# Substitutions in a minibinder against an H-NS-like domain protein

The target was a DNA-binding protein H-NS-like N-terminal domain-containing protein from Gammaproteobacteria.

Target sequence: MTEKERWIYLFKEGGNVDLDNPPEILDTKEMRQVMNVLRRFSENKADSLLYQSRLDAVFKENTYIHELEEAKKGMEQAIKEKEQEKKEKEQEKKEKEEAQEKLNNLLLSLKEKGIDIDDV

Starting binder: SKRARIRMVEAMRSMLEKDFEEIEKLEVKSEDVKDLKRIMKRMLKTFLETVEDFKEDPDSDEDLELLIRMFKYFGILYVDFKKEIKEEEEEEQ

Backbone model:
């Protein structure tokens, strides 16, 4: 039985534990002290309010950070899309230049043979 | 999402580590309060180990629920610890 398993048992079954006759897994001095603290806490509403404030702080920070991460993901995706568009434009430019060069070479070859397709 | 879950767990860790650093600075006189401090240290150790497990499997709802419960229960122990320390200080006067 690991410490992790002992904590899990306490969280699941702690509300049903008879402190005068605890199950073996919780029958330690330390677990008895924890259960006494939990009982005292449940009897004190002021402590509950302080505790709730701590939990709210965690959720507020998590919500804010989540919003920042979603904005960051959107910006990274836009940068990736822009980079892809740039690559596609560069490839299209290269293909256009190659076609133009091929045409120019053909026209030069025809001109050397005395065939002039000079219009259009 | 996995990043949001890890971010929440890290916020909880940061808060617990800060709380425990504060506790370590406080002079403790009674054996019951020393025992409570030791319990909180062991709970924090287990929490930190579970954080590392959760980072390897962030989709584990079981581990996330465990971390949230440990965070809540540590907070309860923390509040009780602070009350016990304040009572010790008042008894000295």

All structures and outcomes here were computed predictions, and none was measured.

## Trial 1: A4Q + A11K + G75Q + K83R

Binder A4 had no steady contact, A11 grazed target E61, G75 grazed target Y51 and R54, and K83 formed a salt bridge with target D47. The modelled interface improved greatly, and this design became the parent.

K11 gained a salt bridge to target E61, packing on V58 and a hydrogen bond to the A57 backbone. Q75 packed on target Y51 and hydrogen-bonded to R54, R83 kept the bridge, and Q4 contributed little contact. Longer side chains at 11 and 75 probably filled unused space, though no substitution was tested alone.

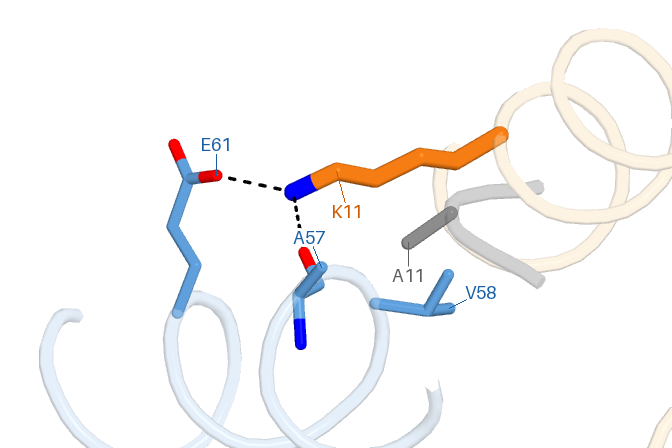
A11K with target A57, V58 and E61, showing the old side chain in gray, the new in orange and target residues in blue. Throughout, dashed lines are the polar contacts of just the one model drawn; the discussion ignores those that don't recur across predictions.

## Trial 2: M8F + F71I + D80S

Binder M8 rested on target F59, F71 covered target L55, V58 and F59, and D80 touched target V37 while pairing with R40. The modelled interface deteriorated.

F8 added contact with target I65, but I71 only brushed V58 and S80 lost the salt bridge. Reduced hydrophobic cover and the missing charge pair may have outweighed the gain.

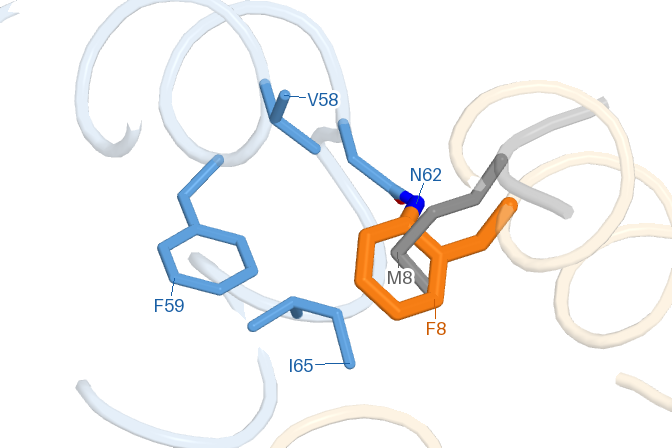
M8F beside target V58, F59, N62 and I65.

## Trial 3: D32E + R69D

Binder D32 lightly touched target Q33, and R69 lay against target F11. The pair improved the modelled interface and was carried forward.

E32 made a backbone hydrogen bond with target Q33 and a salt bridge to R40, while D69 stayed against F11. Glutamate's extra reach plausibly helped, but the charge reversal at 69 may also have mattered.

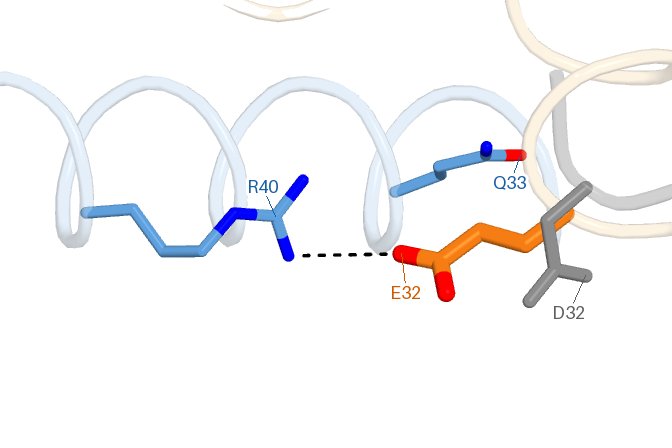
D32E with target Q33 and R40.

## Trial 4: L26Y + D35G

Binder L26, in a loop, had no steady contact, whereas D35 paired with target K29. The modelled interface was essentially unchanged, and the parent stayed.

Y26 remained off the target, and G35 merely grazed target Q33. The K29 salt bridge appeared dispensable.

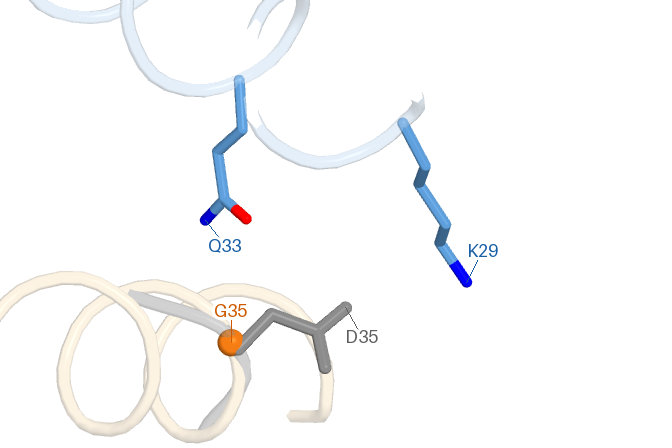
D35G near target K29 and Q33.

## Trial 5: D19E + I39W + T46F + V79K

Binder D19 paired with target R54, and I39 nestled among target W7, E30, Q33 and V34. T46 touched target K4, and V79 lay against target D47, L50 and Y51. The modelled interface deteriorated sharply.

No reliable binding arrangement emerged, so new contacts could not be read. Tryptophan may have crowded the snug site at 39, or lysine may have been costly to bury at 79.

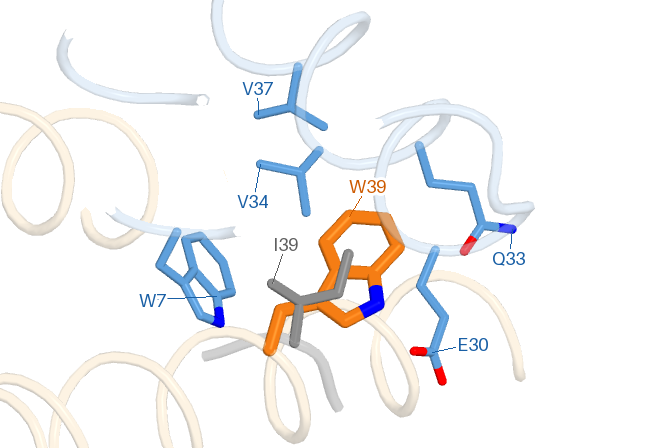
I39W with target W7, E30, Q33, V34 and V37.

## Trial 6: D35E + D80E

Binder D35 paired with target K29, while D80 touched target V37 and bridged to R40, close to the like-charged D47. Lengthening both acids made the modelled interface deteriorate.

E35 lost its salt bridge and lay on target Q33, near E30. E80 kept the same partners, but binder R83 no longer packed on target D47. Since the K29 bridge had seemed dispensable, repulsion from E30 or crowding around 80 was the likelier cause.

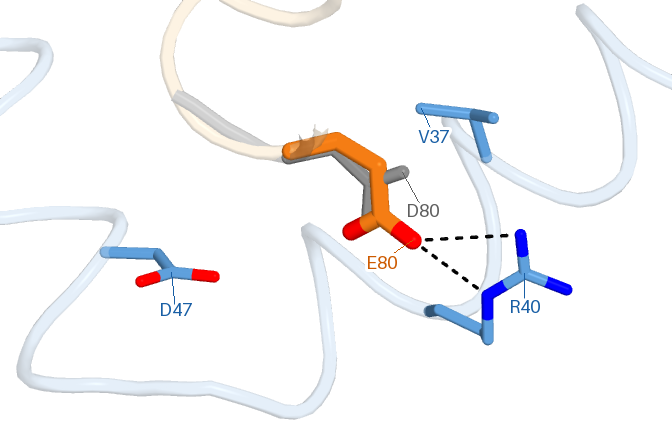
D80E with target V37, R40 and D47.

## Trial 7: M8L + V51K + K72G

Binder M8 touched target F59 and Y64, V51 had no steady partner, and K72 lay on target L55. The modelled interface held level, leaving the parent in place.

L8 retained target F59, K51 found no partner, and G72 only skimmed target Y51 and L55. Binder Q4 gained a hydrogen bond to target E69. The packing of K72 seemed expendable, unless that gain masked its loss.

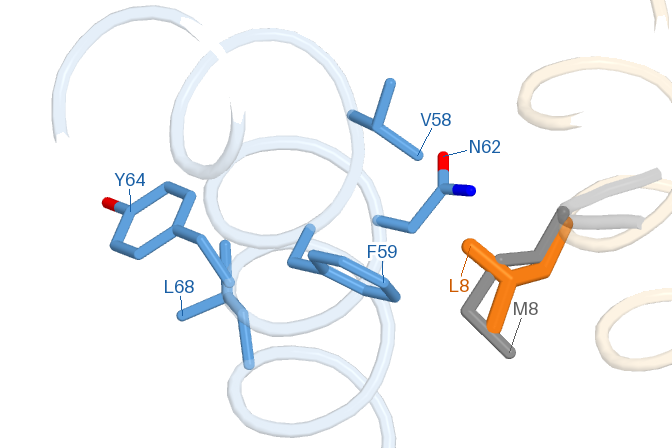
M8L among target V58, F59, N62, Y64 and L68.

## Trial 8: K72N + Y73F + I76E

In the binder's third helix, K72 touched target L55, Y73 packed on target L10, F11 and L38, and I76 on target L38, F41 and Y51. A large deterioration of the modelled interface followed.

N72 made only faint contact, and F73 stayed among hydrophobic residues. E76 kept target Y51 but lost L38 and F41, while binder E32 lost its bonds to target Q33 and R40. Placing a carboxylate against a nonpolar patch was probably the main cost.

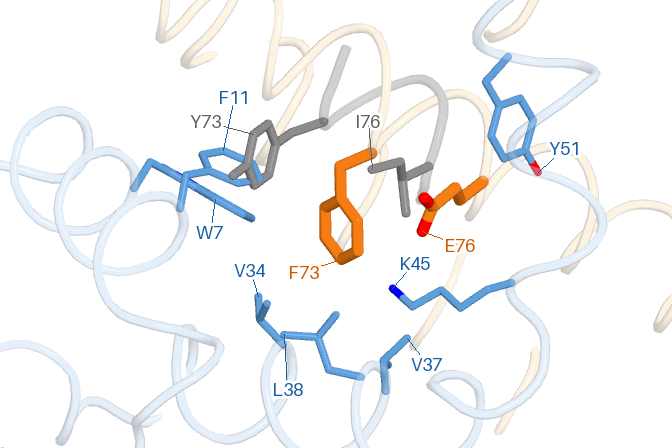
Y73F and I76E with target W7, F11, V34, V37, L38, K45 and Y51.

## Trial 9: E32R + Y73R + R83Y

Binder E32 and R83 formed salt bridges with target R40 and D47, respectively, and Y73 sat on target L10, F11 and L38. The modelled interface deteriorated substantially.

R32 kept its backbone hydrogen bond but brought a positive charge near target R40, and Y83 had no steady contact. R73 put a charge against target F11 and L38. Broken charge pairs and poorer hydrophobic matching could each have contributed.

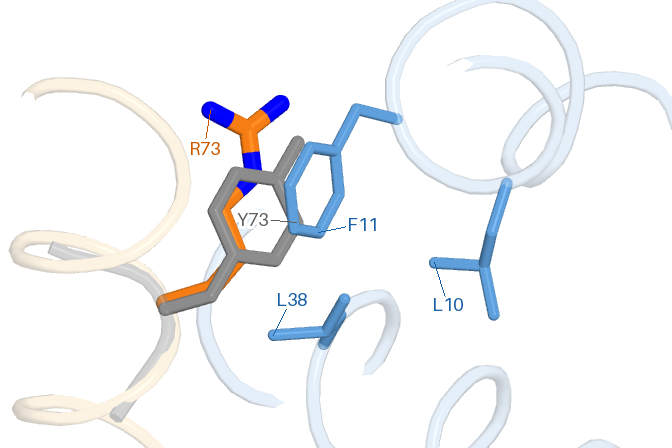
Y73R against target L10, F11 and L38.

## Trial 10: Q4V + L36F + K72L

Binder Q4 touched target Y64, L36 brushed target Q33 and V37, and K72 rested on target L55. With these substitutions, the modelled interface deteriorated markedly.

V4 packed on target I65 and E69, F36 on V37, and L72 on L55. However, binder M8 and M12 lost target F59, and M15 lost R54. The first helix seemed to have shifted, though the contacts did not reveal which substitution was responsible.

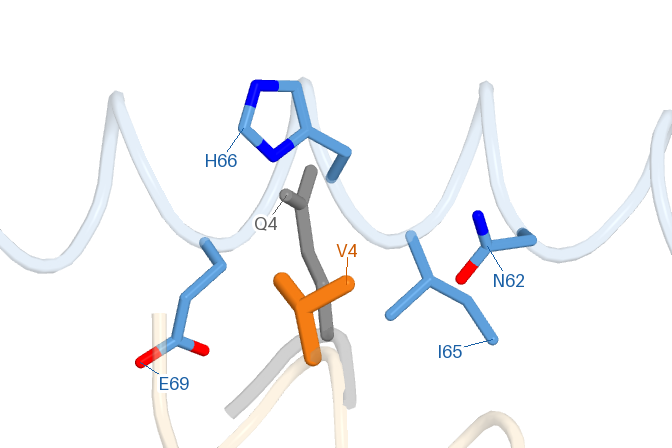
Q4V with target N62, I65, H66 and E69, the old binder laid onto the new pose.

## Trial 11: D35G + T46L + L77V

Binder D35 paired with target K29, T46 touched target K4, and L77 packed on target V37. The modelled interface improved, and all three substitutions entered the parent.

L46 reached target W7 as well as K4, while G35 and V77 made only light contact. Binder M43 gained target F11, and E49 replaced D53 as the salt-bridge partner of target K4. Leucine against the tryptophan ring was a plausible source of the gain, as D35G had seemed neutral earlier, but L77V could not be excluded.

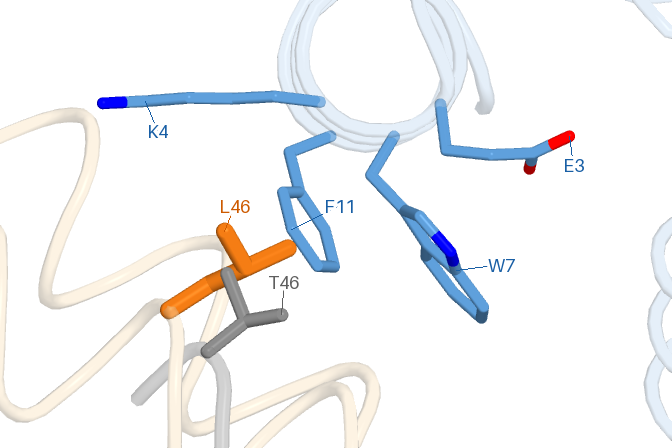
T46L with target E3, K4, W7 and F11.

## Trial 12: I76R + D80E + R83N

Binder I76 packed on target L38, F41 and Y51, while D80 and R83 bridged to target R40 and D47, respectively. The modelled interface suffered a steep deterioration.

R76 kept those neighbours and hydrogen-bonded to target Y51, and E80 retained its bridge. N83 offered target D47 only a hydrogen bond. As with glutamate, burying a charge at 76 was probably costly despite the contacts, and the lost pair at 83 may have added to it.

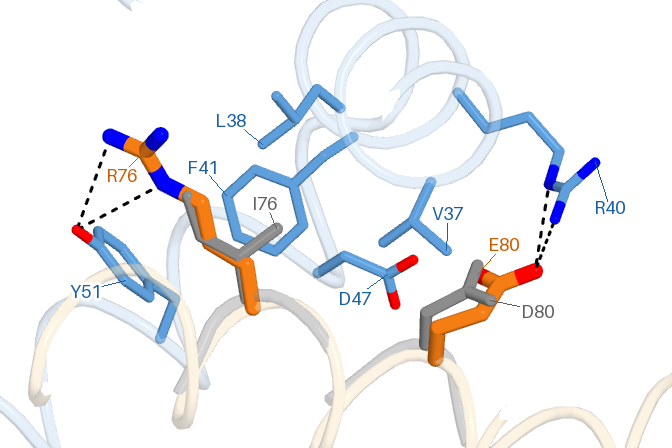
I76R and D80E with target V37, L38, R40, F41, D47 and Y51.

## Trial 13: R42G + L46F + K72R + Y73F

Binder R42 bridged to target E3 and E30, L46 packed on target K4 and W7, and K72 on target Y51 and L55. Y73 touched target F11 and L38 and now hydrogen-bonded to the G15 backbone. The modelled interface deteriorated.

G42 lost both bridges, and F73 kept its packing but lacked the hydrogen-bonding hydroxyl. F46 and R72 retained their partners, although binder M43 lost target F11. The missing polar interactions offered a likely explanation.

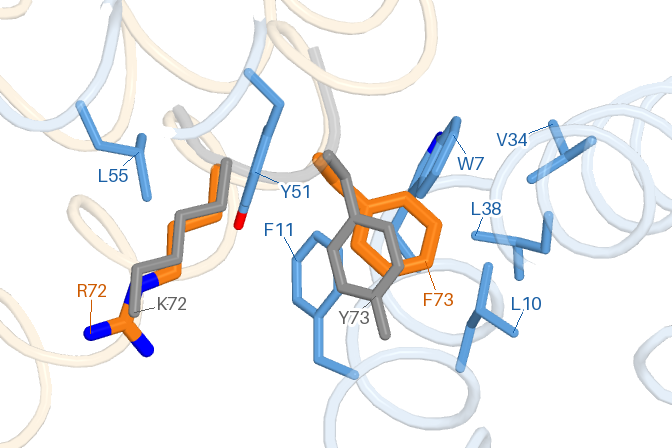
Y73F and K72R with target W7, L10, F11, V34, L38, Y51 and L55.

## Trial 14: M15N + L46A + I68V + D69G

Binder M15 lay on target R54, L46 on K4 and W7, I68 on F59, and D69 on F11. Shrinking all four led the modelled interface to deteriorate.

N15 touched target V58 instead, A46 lost steady contact, and V68 and G69 hardly reached their partners. Packing was probably thinned in several places at once.

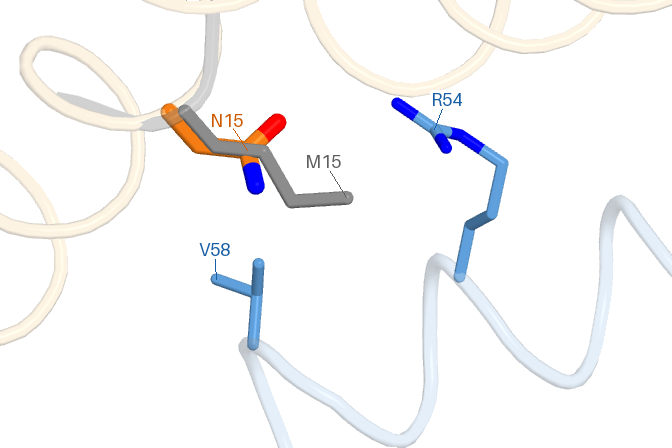
M15N with target R54 and V58.

## Trial 15: S1G + D53E

Neither binder S1 nor D53 contacted the target steadily. The modelled interface showed no clear change, so the parent was retained.

G1 stayed clear, while E53 formed a salt bridge with target K4. That lysine already paired with binder E49, so another acid may have had little to add.

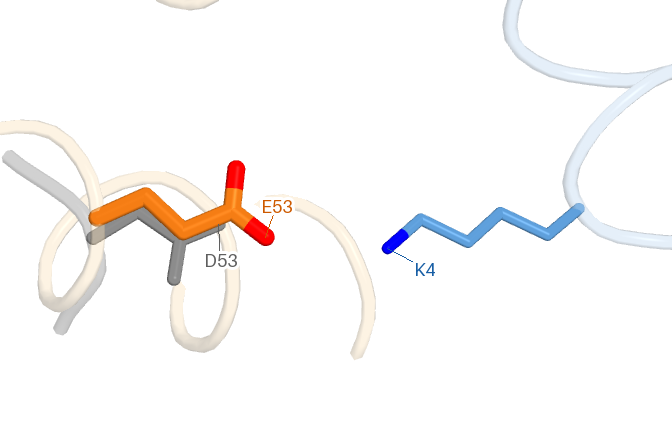
D53E with target K4.

## Trial 16: M8L + K41R

Binder M8 touched target F59 and N62, and K41 had no steady partner. The modelled interface stayed about the same, and neither substitution was kept.

L8 again preserved packing on target F59, and R41 stayed off the interface. Leucine appeared to be an adequate stand-in for methionine.

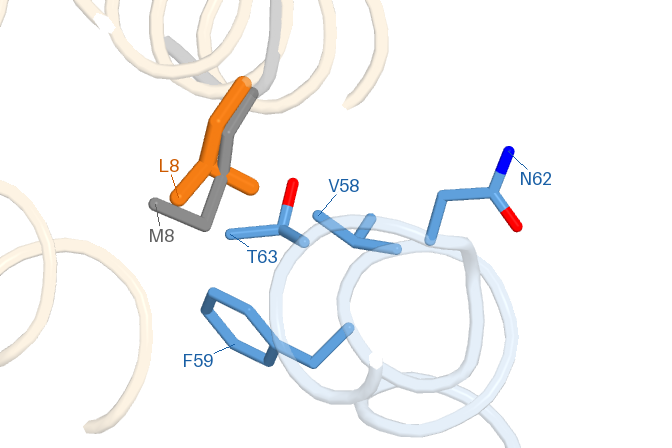
M8L with target V58, F59, N62 and T63.

## The final design

The best design came from trial 11 and carried A4Q + A11K + D32E + D35G + T46L + R69D + G75Q + L77V + K83R. Its modelled interface was confidently predicted and greatly improved over the start.

Final binder: SKRQRIRMVEKMRSMLEKDFEEIEKLEVKSEEVKGLKRIMKRMLKLFLETVEDFKEDPDSDEDLELLIDMFKYFQIVYVDFKREIKEEEEEEQ

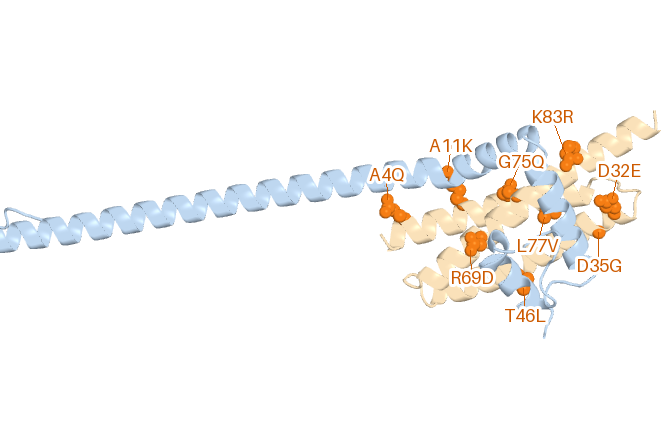
The final complex, with the target pale blue, the binder pale orange and side chains differing from the start as orange spheres.

## What the target wanted

Substitutions always came in groups, so individual preferences remained inferences. The predictions favored hydrophobic cover of three target patches: binder I39, M43 and L46 on W7; binder Y73 and I76 across F11, L38, F41 and Y51; and binder M8, M12, I68 and F71 around F59. Leucine fared best at 46, tyrosine at 73, and either methionine or leucine at 8.

Around these patches, they favored complementary polar groups: binder K11 to target E61, E32 and D80 to R40, R42 to E3 and E30, Q75 to R54, and R83 to D47.

They disfavored designs that put a charge at binder 73 or 76, replaced aspartate at 80, removed the positive charge at 42 or 83, or trimmed the hydrophobic side chains at 46, 68 or 71. Extra bulk or another salt bridge did not by itself ensure better predicted binding.